# Recognition of a DUF2442 Protein by an Antibody Fv

The starting design was an antibody Fv for which no reliable position could be found on its target, a DUF2442 domain-containing protein from Pseudomonadota. Nothing here was measured; every structure and outcome is a prediction.

Target sequence: MPPWKALELDWEVVEARVLAHGVFKVKFADGLEGVVRFAPSAYRGVFAKLRDPAEFNKLYVNDYFVTWPGELDLAPDAMHHFIKESGEWLLQ

Starting design: VH: DVKLQESGGGSVKLGGSLKLSCVVSGFTFSNSLMSWVRQTPEKRLELVAVIDHDGGTTYYPDNVKGRFTISRDNAENTLYLQMSSLKSEDTALYYCARSKSPIRPIDYWGQGTSVTVSS VL: DIQLTQSPASLAVSLGQRATISCRASQSVNSYHIDYLHWYQHKPGQPPKLLIKYARKLESGVPARFSGSGSGTDFTLNIHPVEEEDTATYYCQHHDNYHYTFGGGTKLEIK

In silico complex, binder last:
């Protein structure tokens, strides 16, 4: 474990993996795991291009955030909160 | 390499107008949150304006609201600040600043452009 | 609006010793277990530089002698050991999406 890992914030994303178009699994620094789903309404603004499954599949972890190319960040605060409560987050 | 370059500062009379520009490179400007932050002669840092990635949301503190307009041209990778009805308290070094998103800190600042408002 | 109060306004610290800078928020800066409180170093003639993000996480490229602690309303920046190059003004900063608030700054001198 990197020396700073014990000091990492619990909401930091350490792994993310696409399960299907609009659905990915995420693991946080505190060991919490869960699923994020894009509702149809979520494909707006900077996220509109993710309606294309090929673009959605480019998801990666950058600086402990879920990110798509073009620095499209997904906020971990609400994600961690809702996954902790119910195992999943429906992004609307 | 990330670069933010402000320009357009200078001396201006009370009640005057000035337009600042900030040309950026090294990151995807059209996906970034941009702001203007100024340093007063007393060395305080103050937010001046914020604009989201597409210009759809802006924010101004009360002391500049109605006098200053932040805008952006994503095709030209340029951030703007239109200042009008300038007051002596607007004298400051104006920084262009970038955040990756509304939940991330400012991670890049320009060198600043100086604005002096005189009677 | 959240107000950030830094203390002390200035301090002088001997080379090699510890500098401790406090930032107090008028209300909690926490949202969903994330403290939206950051620390910047500002040297004259240079742009501000991000040191610590989210109260405790060291920014990449910043020396490990900088550290942050605290949560909710009370936050601390520590510099140990202090080096000559650390002469600067340090600012805490909070944001709530588009609302940015800065502390008044703390000037550090090496004596």
């Amino acid at each position: 474990m990197p020396p700073w890992k014990a000091l990492e914030l619990d909401w930091e994303v350490v792994e993310a993996r696409v399960l299907a178009h609009g659905v990915f699994k995420v693991k946080f620094a505190d060991g919490l795991e869960g699923v994020v789903r894009f509702a149809p309404s979520a494909y707006r603004g900077v996220f509109a291009k993710l309606r294309d499954p090929a673009e959605f599949n480019k998801l990666y972890v950058n600086d402990y955030f879920v990110t798509w190319p073009g620095e499209l960040d997904l906020a971990p605060d609400a994600m961690h909160h809702f996954i902790k409560e119910s195992g999943e987050w429906l992004l609307q | 390499d990330v670069k933010l370059q402000e320009s357009g500062g200078g001396s201006v009379k009370l009640g005057g107008s000035l337009k600042l520009s900030c040309v950026v490179s090294g990151f995807t400007f059209s996906n970034s949150l941009m702001s203007w932050v100024r340093q007063t002669p007393e060395k305080r840092l103050e937010l001046v304006a914020v604009i989201d990635h597409d210009g759809g949301t802006t924010y101004y503190p009360d002391n500049v609201k109605g006098r200053f307009t932040i805008s952006r041209d994503n095709a030209e990778n340029t951030l703007y600040l239109q200042m009008s009805s300038l007051k002596s308290e607007d004298t400051a070094l104006y920084y262009c600043a970038r955040s990756k998103s509304p939940i991330r800190p400012i991670d890049y600042w320009g060198q600043g452009t100086s604005v002096t408002v005189s009677s | 609006d959240i107000q950030l109060t830094q203390s002390p306004a200035s301090l002088a610290v001997s080379l090699g010793q510890r500098a401790t800078i406090s930032c107090r928020a008028s209300q909690s800066v926490n949202s969903y277990h994330i403290d939206y409180l950051h620390w910047y170093q500002h040297k004259p003639g240079q742009p501000p530089k991000l040191l610590i993000k989210y109260a405790r996480k060291l920014e990449s490229g910043v020396p490990a002698r900088f550290s942050g602690s605290g949560s909710g309303t009370d936050f601390t920046l520590n510099i140990h050991p202090v080096e000559e190059e650390d002469t600067a003004t340090y600012y805490c900063q909070h944001h709530d999406n588009y609302h940015y608030t800065f502390g008044g700054g703390t000037k550090l001198e090496i004596k």

Antibody residues are marked heavy or light and numbered sequentially along each chain; unmarked residues belong to the target. Each design was compared with its parent, the best design up to that point.

## Light Tyr54→His

Light Tyr54, in CDR-L2, had no assignable partners in the unplaced starting design. With histidine there, the design was essentially unchanged by the score and was not kept. The smaller, more polar ring still left the antibody without a settled position.

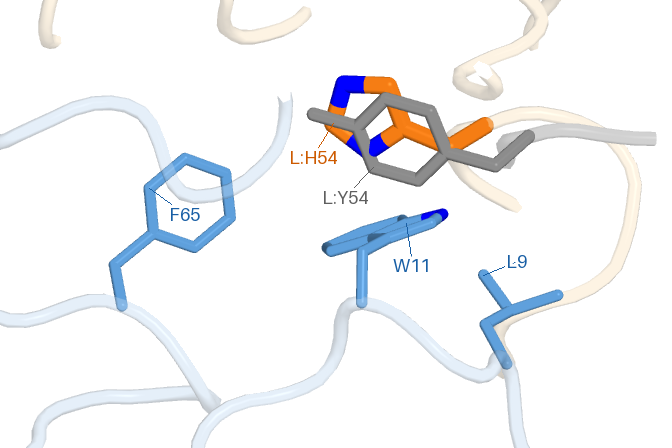
Light Tyr54→His near target Leu9, Trp11 and Phe65, with the old side chain gray, the new one orange and target residues blue. Here and below, any dashes link polar atoms that lie close in one sampled model; the text follows the consensus of the predictions, so the two can differ.

## Heavy Asn31→Asp and light Ile34→Met

Heavy Asn31 in CDR-H1 and light Ile34 in CDR-L1 likewise had no defined contacts. The double mutant was a far better predicted binder and became the parent.

The antibody now took up a definite position. Heavy Asp31 lay against Gly70 and Glu71, while light Met34 nestled among Trp11, Phe65, Pro76 and Asp77. Replacing a β-branched side chain with a flexible one may have let CDR-L1 settle, although the two mutations were not tested separately.

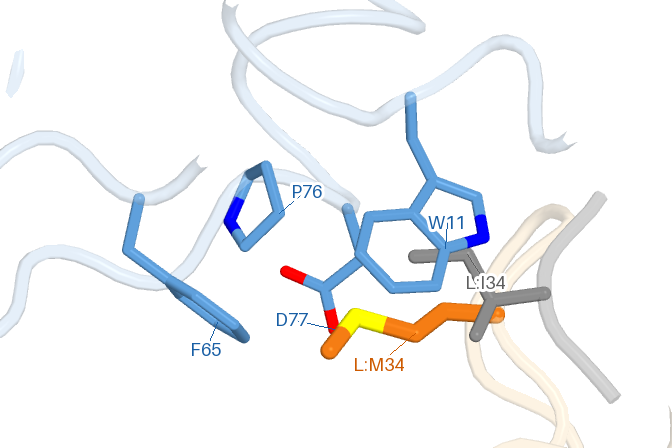
Light Ile34→Met with target Trp11, Phe65, Pro76 and Asp77.

## Heavy Asp31→Asn and heavy Arg104→Lys

Heavy Asp31 touched Gly70 and Glu71. Heavy Arg104, in CDR-H3, hydrogen-bonded to the backbone and side chain of Asn62, formed salt bridges with Asp63 and Asp73, and rested on Phe65. The calculation disfavored this pair of mutations.

Heavy Asn31 bonded to the Gly70 backbone. Heavy Lys104 kept Phe65 and Asp73 but lost Asn62 and Asp63, and heavy Ser101 also let go of Asp73. A single amine probably could not replace the broad hydrogen-bonding edge of a guanidinium group.

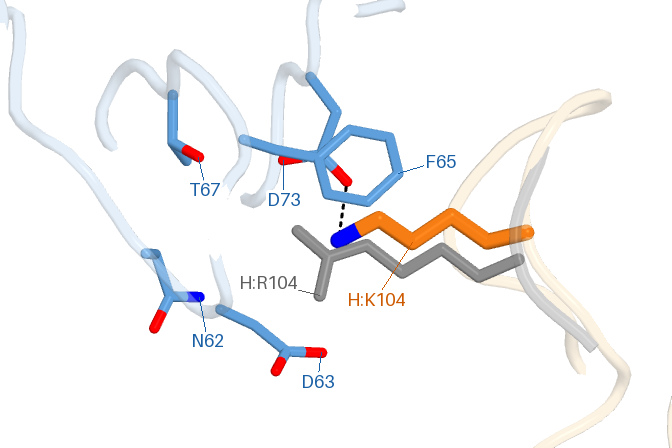
Heavy Arg104→Lys with target Asn62, Asp63, Phe65, Thr67 and Asp73.

## Heavy Arg104→Leu and light Met34→Thr

Heavy Arg104 linked Asn62, Asp63 and Asp73, and light Met34 occupied the patch around Trp11. The mutant was far inferior by the score and could no longer be placed reliably. Leucine offers neither charge nor side-chain hydrogen bonds, and threonine restored a β-branch at light position 34; either might have been responsible.

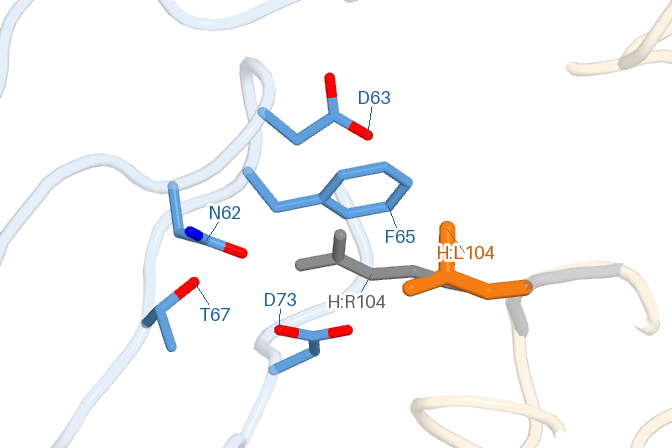
Heavy Arg104→Leu, overlaid on the parent's pose, with target Asn62, Asp63, Phe65, Thr67 and Asp73.

## Light Ser31→Asp and light Tyr32→Trp

In CDR-L1, light Ser31 hydrogen-bonded to Asp77, and light Tyr32 lay along the helix bearing Asp77, Ala78 and His81. Mutating both gave a poorer predicted binder.

Light Trp32 kept the same helix contacts, but light Asp31 put a negative charge beside Asp77. Trading a hydrogen bond for repulsion was the likelier cause.

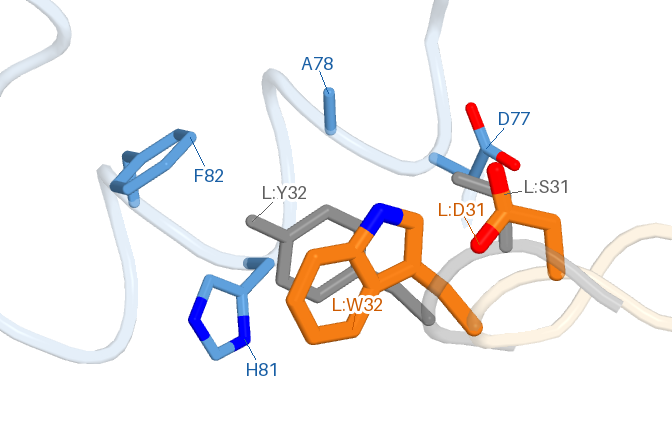
Light Ser31→Asp and Tyr32→Trp with target Asp77, Ala78, His81 and Phe82.

## Light Tyr32→His and light His33→Phe

Light Tyr32 covered the helix, while light His33 hydrogen-bonded to Asp10 and, through its backbone, to Trp11. By the score, this design was inferior to the parent.

Light His32 fell short of His81, light Phe33 exchanged the old partners for Asp77, and light Ser31 lost its bond to Asp77. Reduced helix coverage and the lost polar contacts may both have mattered.

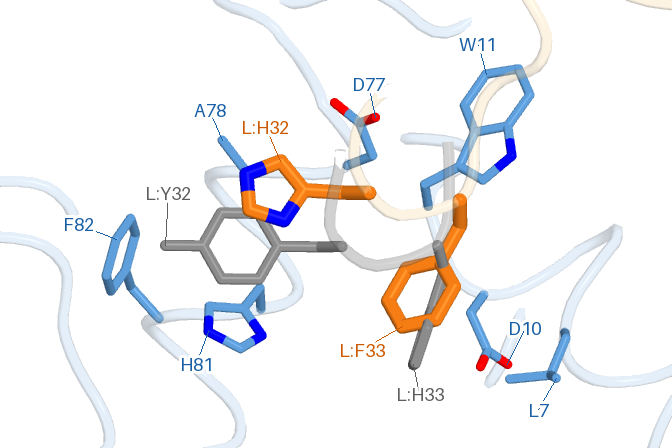
Light Tyr32→His and His33→Phe with target Asp10, Trp11, Asp77, Ala78 and His81.

## Heavy Lys100→Phe

Heavy Lys100, in CDR-H3, only grazed Asn62, Asp63 and Glu71. Phenylalanine was favored by the calculation and was carried forward.

The ring settled against Asn62 and Thr67, both strand residues. Despite the nearby acids, a flat surface that packed well was apparently worth more here than a loosely engaged positive charge.

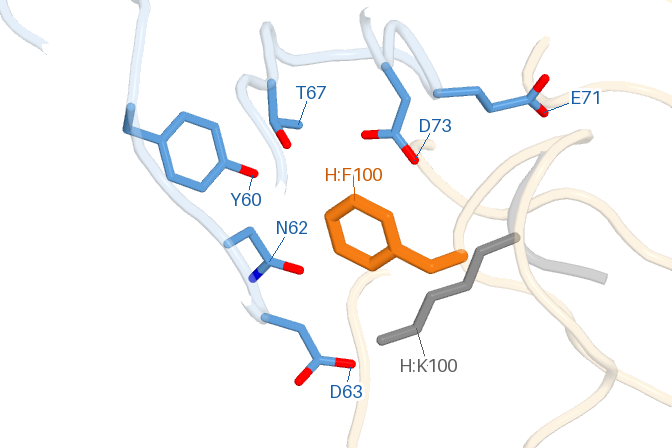
Heavy Lys100→Phe with target Tyr60, Asn62, Asp63, Thr67, Glu71 and Asp73.

## Light Tyr32→Ser

This mutation removed the ring that spanned Asp77, Ala78 and His81. The result was a poorer predicted binder. Light Ser32 reached only Asp77, and a new contact between light His33 and Asp77 did not compensate. The position seemed to need a side chain large enough to extend along the helix.

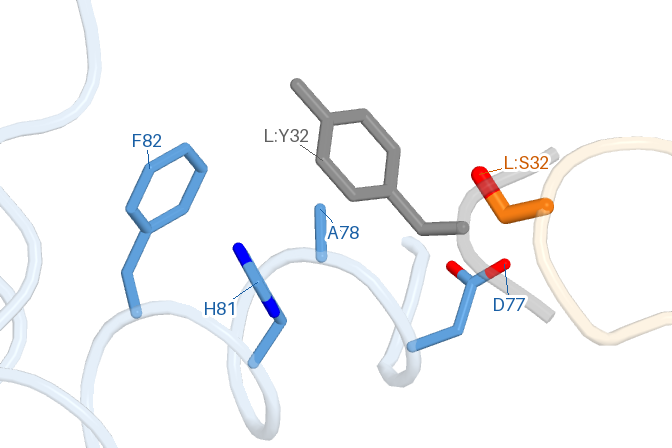
Light Tyr32→Ser with target Asp77, Ala78, His81 and Phe82.

## Light Ser31→Thr and light His33→Gly

In this parent, light Ser31 made only glancing contact with Asp77, as did light His33 with Trp11 and Asp77. The design proved superior by the score and replaced the parent.

Asp77 now received hydrogen bonds from light Thr31 and from the backbones of light Tyr32 and light Gly33. Across the interface, heavy Asp31 gained bonds to the backbones of Gly70 and Glu71. Glycine may have freed CDR-L1 to curl around the carboxylate, though its share cannot be separated from threonine's.

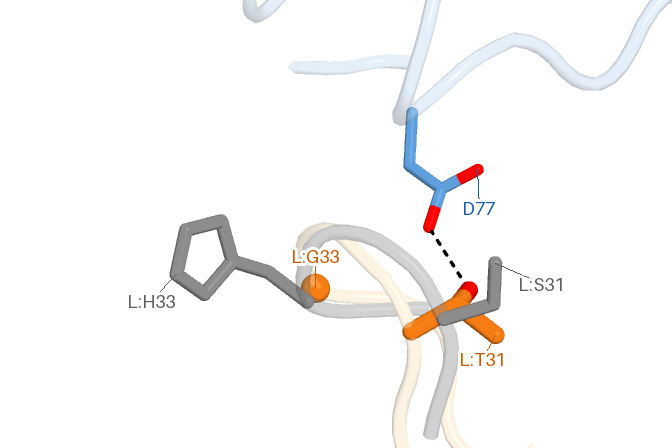
Light Ser31→Thr and His33→Gly with target Asp77.

## Heavy Phe100→Ile and light Tyr98→Ile

Heavy Phe100 rested on Asn62 and Thr67, whereas light Tyr98, in CDR-L3, merely brushed Glu71. The two isoleucines were disfavored by the calculation.

Heavy Ile100 touched Glu71 instead of the strands, light Ile98 found no lasting partner, and heavy Asp31 lost its bond to Gly70. Losing the ring's packing at heavy position 100 probably contributed.

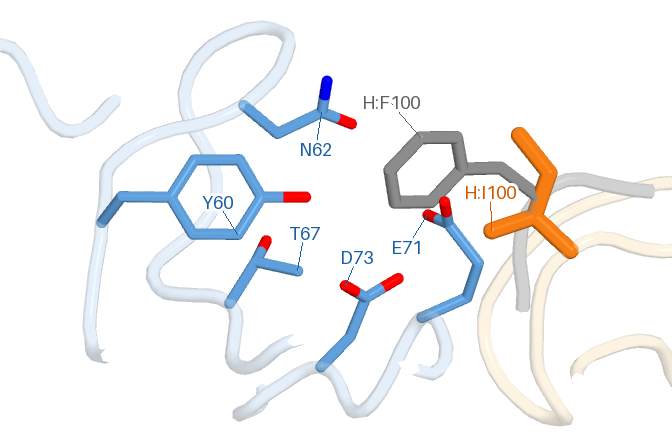
Heavy Phe100→Ile with target Tyr60, Asn62, Thr67, Glu71 and Asp73.

## Heavy Ser101→Asp and heavy Pro102→Ile

Within CDR-H3, heavy Ser101 sat against Glu71 and Asp73 and hydrogen-bonded to the latter; heavy Pro102 scarcely met Glu71. The mutant was a far poorer predicted binder, with no dependable placement. A carboxylate between two target acids would be expected to repel them, and removing proline may also have loosened the loop.

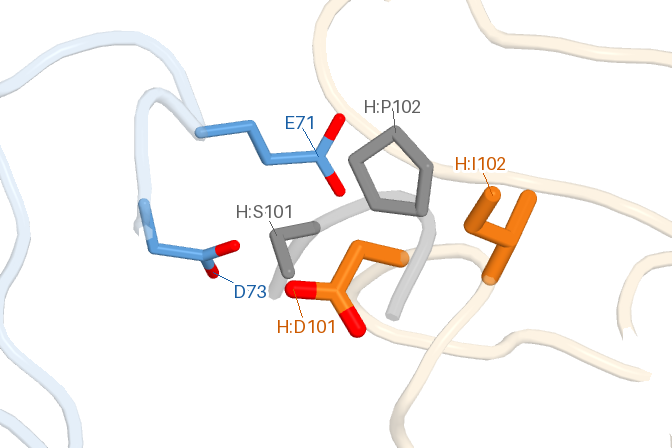
Heavy Ser101→Asp and Pro102→Ile with target Glu71 and Asp73.

## Heavy Leu33→Ile and heavy Phe100→Val

Heavy Leu33, in CDR-H1, held Glu71 by packing and a backbone hydrogen bond, and heavy Phe100 covered Asn62 and Thr67. The calculation strongly disfavored the new design.

Heavy Ile33 preserved its contacts, but heavy Val100 left the strands and hardly reached Glu71. Heavy Asp31 lost its bond to Glu71, and heavy His53 its packing against Gly70. Valine was probably too small to replace the ring, although isoleucine could also have disturbed its neighbors.

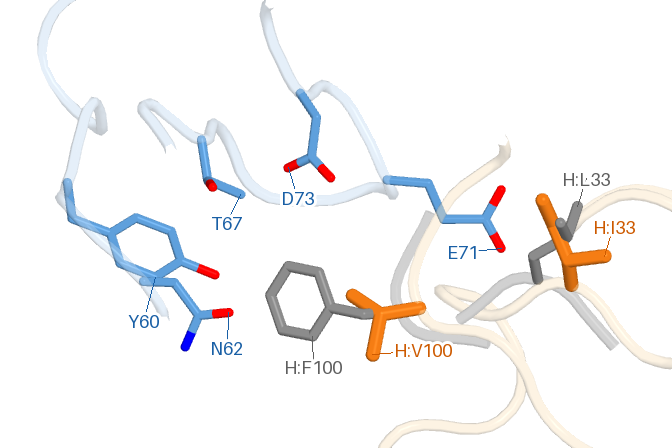
Heavy Leu33→Ile and Phe100→Val with target Tyr60, Asn62, Thr67, Glu71 and Asp73.

## Heavy Asp31→Thr and light Thr31→Arg

Heavy Asp31 bonded to the backbones of Gly70 and Glu71, and light Thr31 to Asp77. This design came out far inferior by the score.

Its new contacts looked reasonable: heavy Thr31 bonded to Gly70 and Glu71, and light Arg31 formed a salt bridge with Asp77. Heavy Leu33 and heavy His53 did lose packing against Glu71 and Gly70, respectively, but the contacts do not readily explain so large a decline.

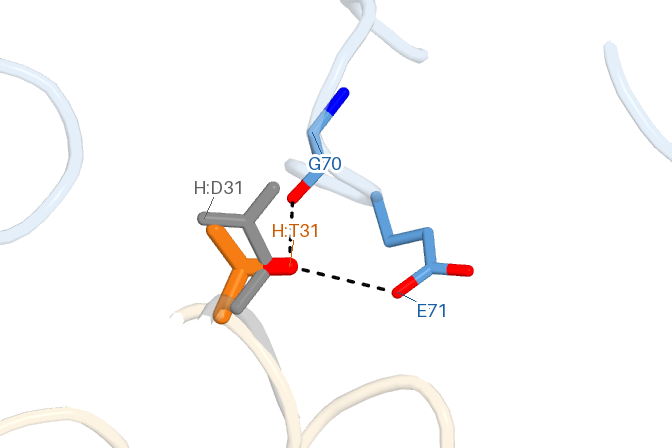
Heavy Asp31→Thr with target Gly70 and Glu71, the parent overlaid on the new pose.

## Heavy Asp31→Thr and heavy Arg104→Tyr

Heavy Asp31 gripped the Gly70 loop, while heavy Arg104 by now engaged Asn62, Phe65, Thr67 and Asp73. Replacing them produced a much poorer predicted binder that lacked a credible position on the target. Tyrosine cannot form arginine's salt bridge, which suggests one cause, but the threonine had also appeared in another sharply disfavored design.

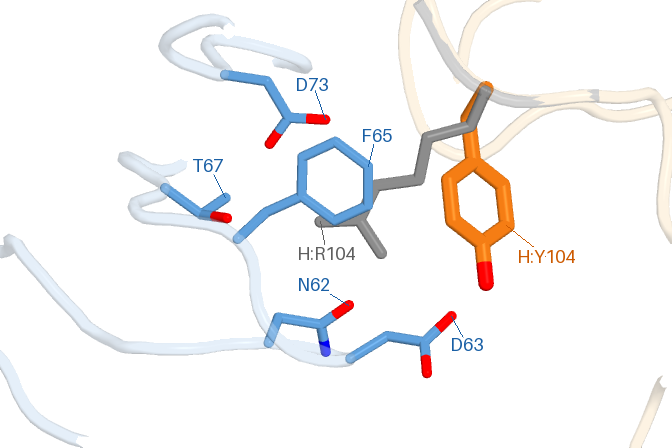
Heavy Arg104→Tyr, overlaid on the parent's pose, with target Asn62, Asp63, Phe65, Thr67 and Asp73.

## Heavy Asp52→Phe and heavy Arg104→Lys

Heavy Asp52, in CDR-H2, lay near the like charge of Glu71, and heavy Arg104 tied Asn62 and Thr67 to Asp73. The combination was heavily disfavored by the calculation.

Heavy Phe52 made no persistent contact. Heavy Lys104 again kept Phe65 and Asp73, but lost Asn62 and Thr67. Any relief of repulsion was apparently outweighed by those lost bonds, by the added bulk in CDR-H2, or by both.

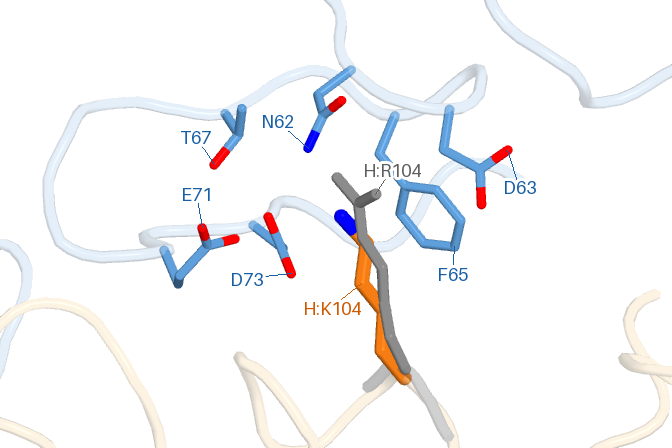
Heavy Arg104→Lys with target Asn62, Asp63, Phe65, Thr67, Glu71 and Asp73.

## Heavy Asp31→Asn and light Met34→Gly

Heavy Asp31 bonded to Gly70 and Glu71, and light Met34 contacted Trp11, Phe65, Pro76 and Asp77. The mutant was a comparable predicted binder, and the parent was retained.

Heavy Asn31 simply rested on Gly70. Light Gly34 kept its backbone bond to Asp77, light Gly33 lost its own, and light Tyr36 gained a bond to that residue. Methionine's packing thus appeared dispensable in this setting, and the earlier gain may have owed more to removing isoleucine.

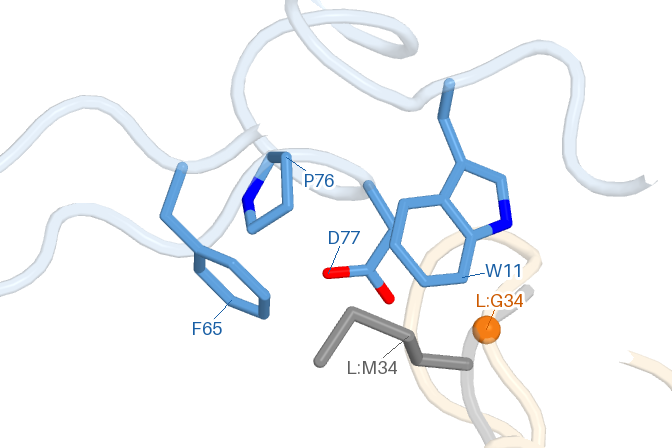
Light Met34→Gly with target Trp11, Phe65, Pro76 and Asp77.

## The best design

The best design carried heavy Asn31→Asp and Lys100→Phe together with light Ser31→Thr, His33→Gly and Ile34→Met. It was a far better predicted binder than the start, with an interface modelled at moderate confidence.

Final design: VH: DVKLQESGGGSVKLGGSLKLSCVVSGFTFSDSLMSWVRQTPEKRLELVAVIDHDGGTTYYPDNVKGRFTISRDNAENTLYLQMSSLKSEDTALYYCARSFSPIRPIDYWGQGTSVTVSS VL: DIQLTQSPASLAVSLGQRATISCRASQSVNTYGMDYLHWYQHKPGQPPKLLIKYARKLESGVPARFSGSGSGTDFTLNIHPVEEEDTATYYCQHHDNYHYTFGGGTKLEIK

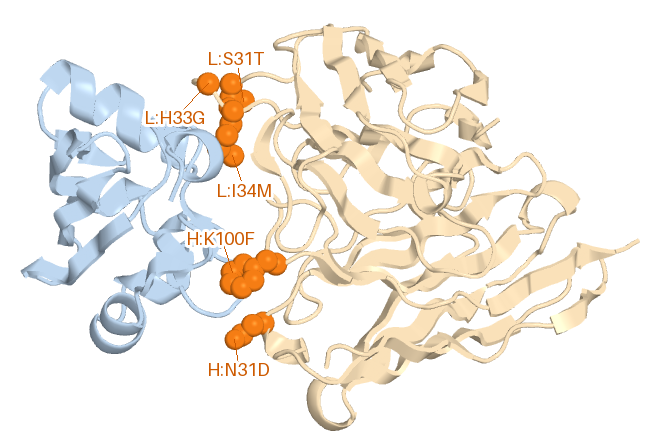
The whole final complex, with the target pale blue, the binder pale orange and side chains that differ from the start as orange spheres.

## What the target wants

On the target's strands, the predictions favor a CDR-H3 with arginine at heavy 104, joining Asn62, Thr67 and Asp73, and phenylalanine at heavy 100, lying on Asn62 and Thr67. A small hydrogen-bond donor at heavy 101 appears to suit Asp73, while heavy Ile103 adds nonpolar contact with Phe65 and Ala75. Heavy positions 31, 33 and 53 hold the Gly70–Glu71 loop through packing and hydrogen bonds involving the backbone.

At the helix, the predictions favor a large aromatic residue at light 32, flanked by threonine and glycine so that CDR-L1 surrounds Asp77 with hydrogen bonds. Light 34 accommodates methionine or glycine. Light Tyr54 covers Trp11 and Phe65, and light Lys53 and light Lys57 pair with Asp63 and Glu12, though neither lysine was varied.

The predictions argue against acids at light 31 or heavy 101, smaller side chains at light 32 or heavy 100, and replacement of heavy Arg104, even by lysine. More tentatively, they disfavor β-branched residues at light 34 or heavy 31. Most of these inferences rest on paired mutations. Although the site is acidic, added positive charge alone did not bring a better predicted binder; well-placed hydrogen bonds and close packing seem to count for more.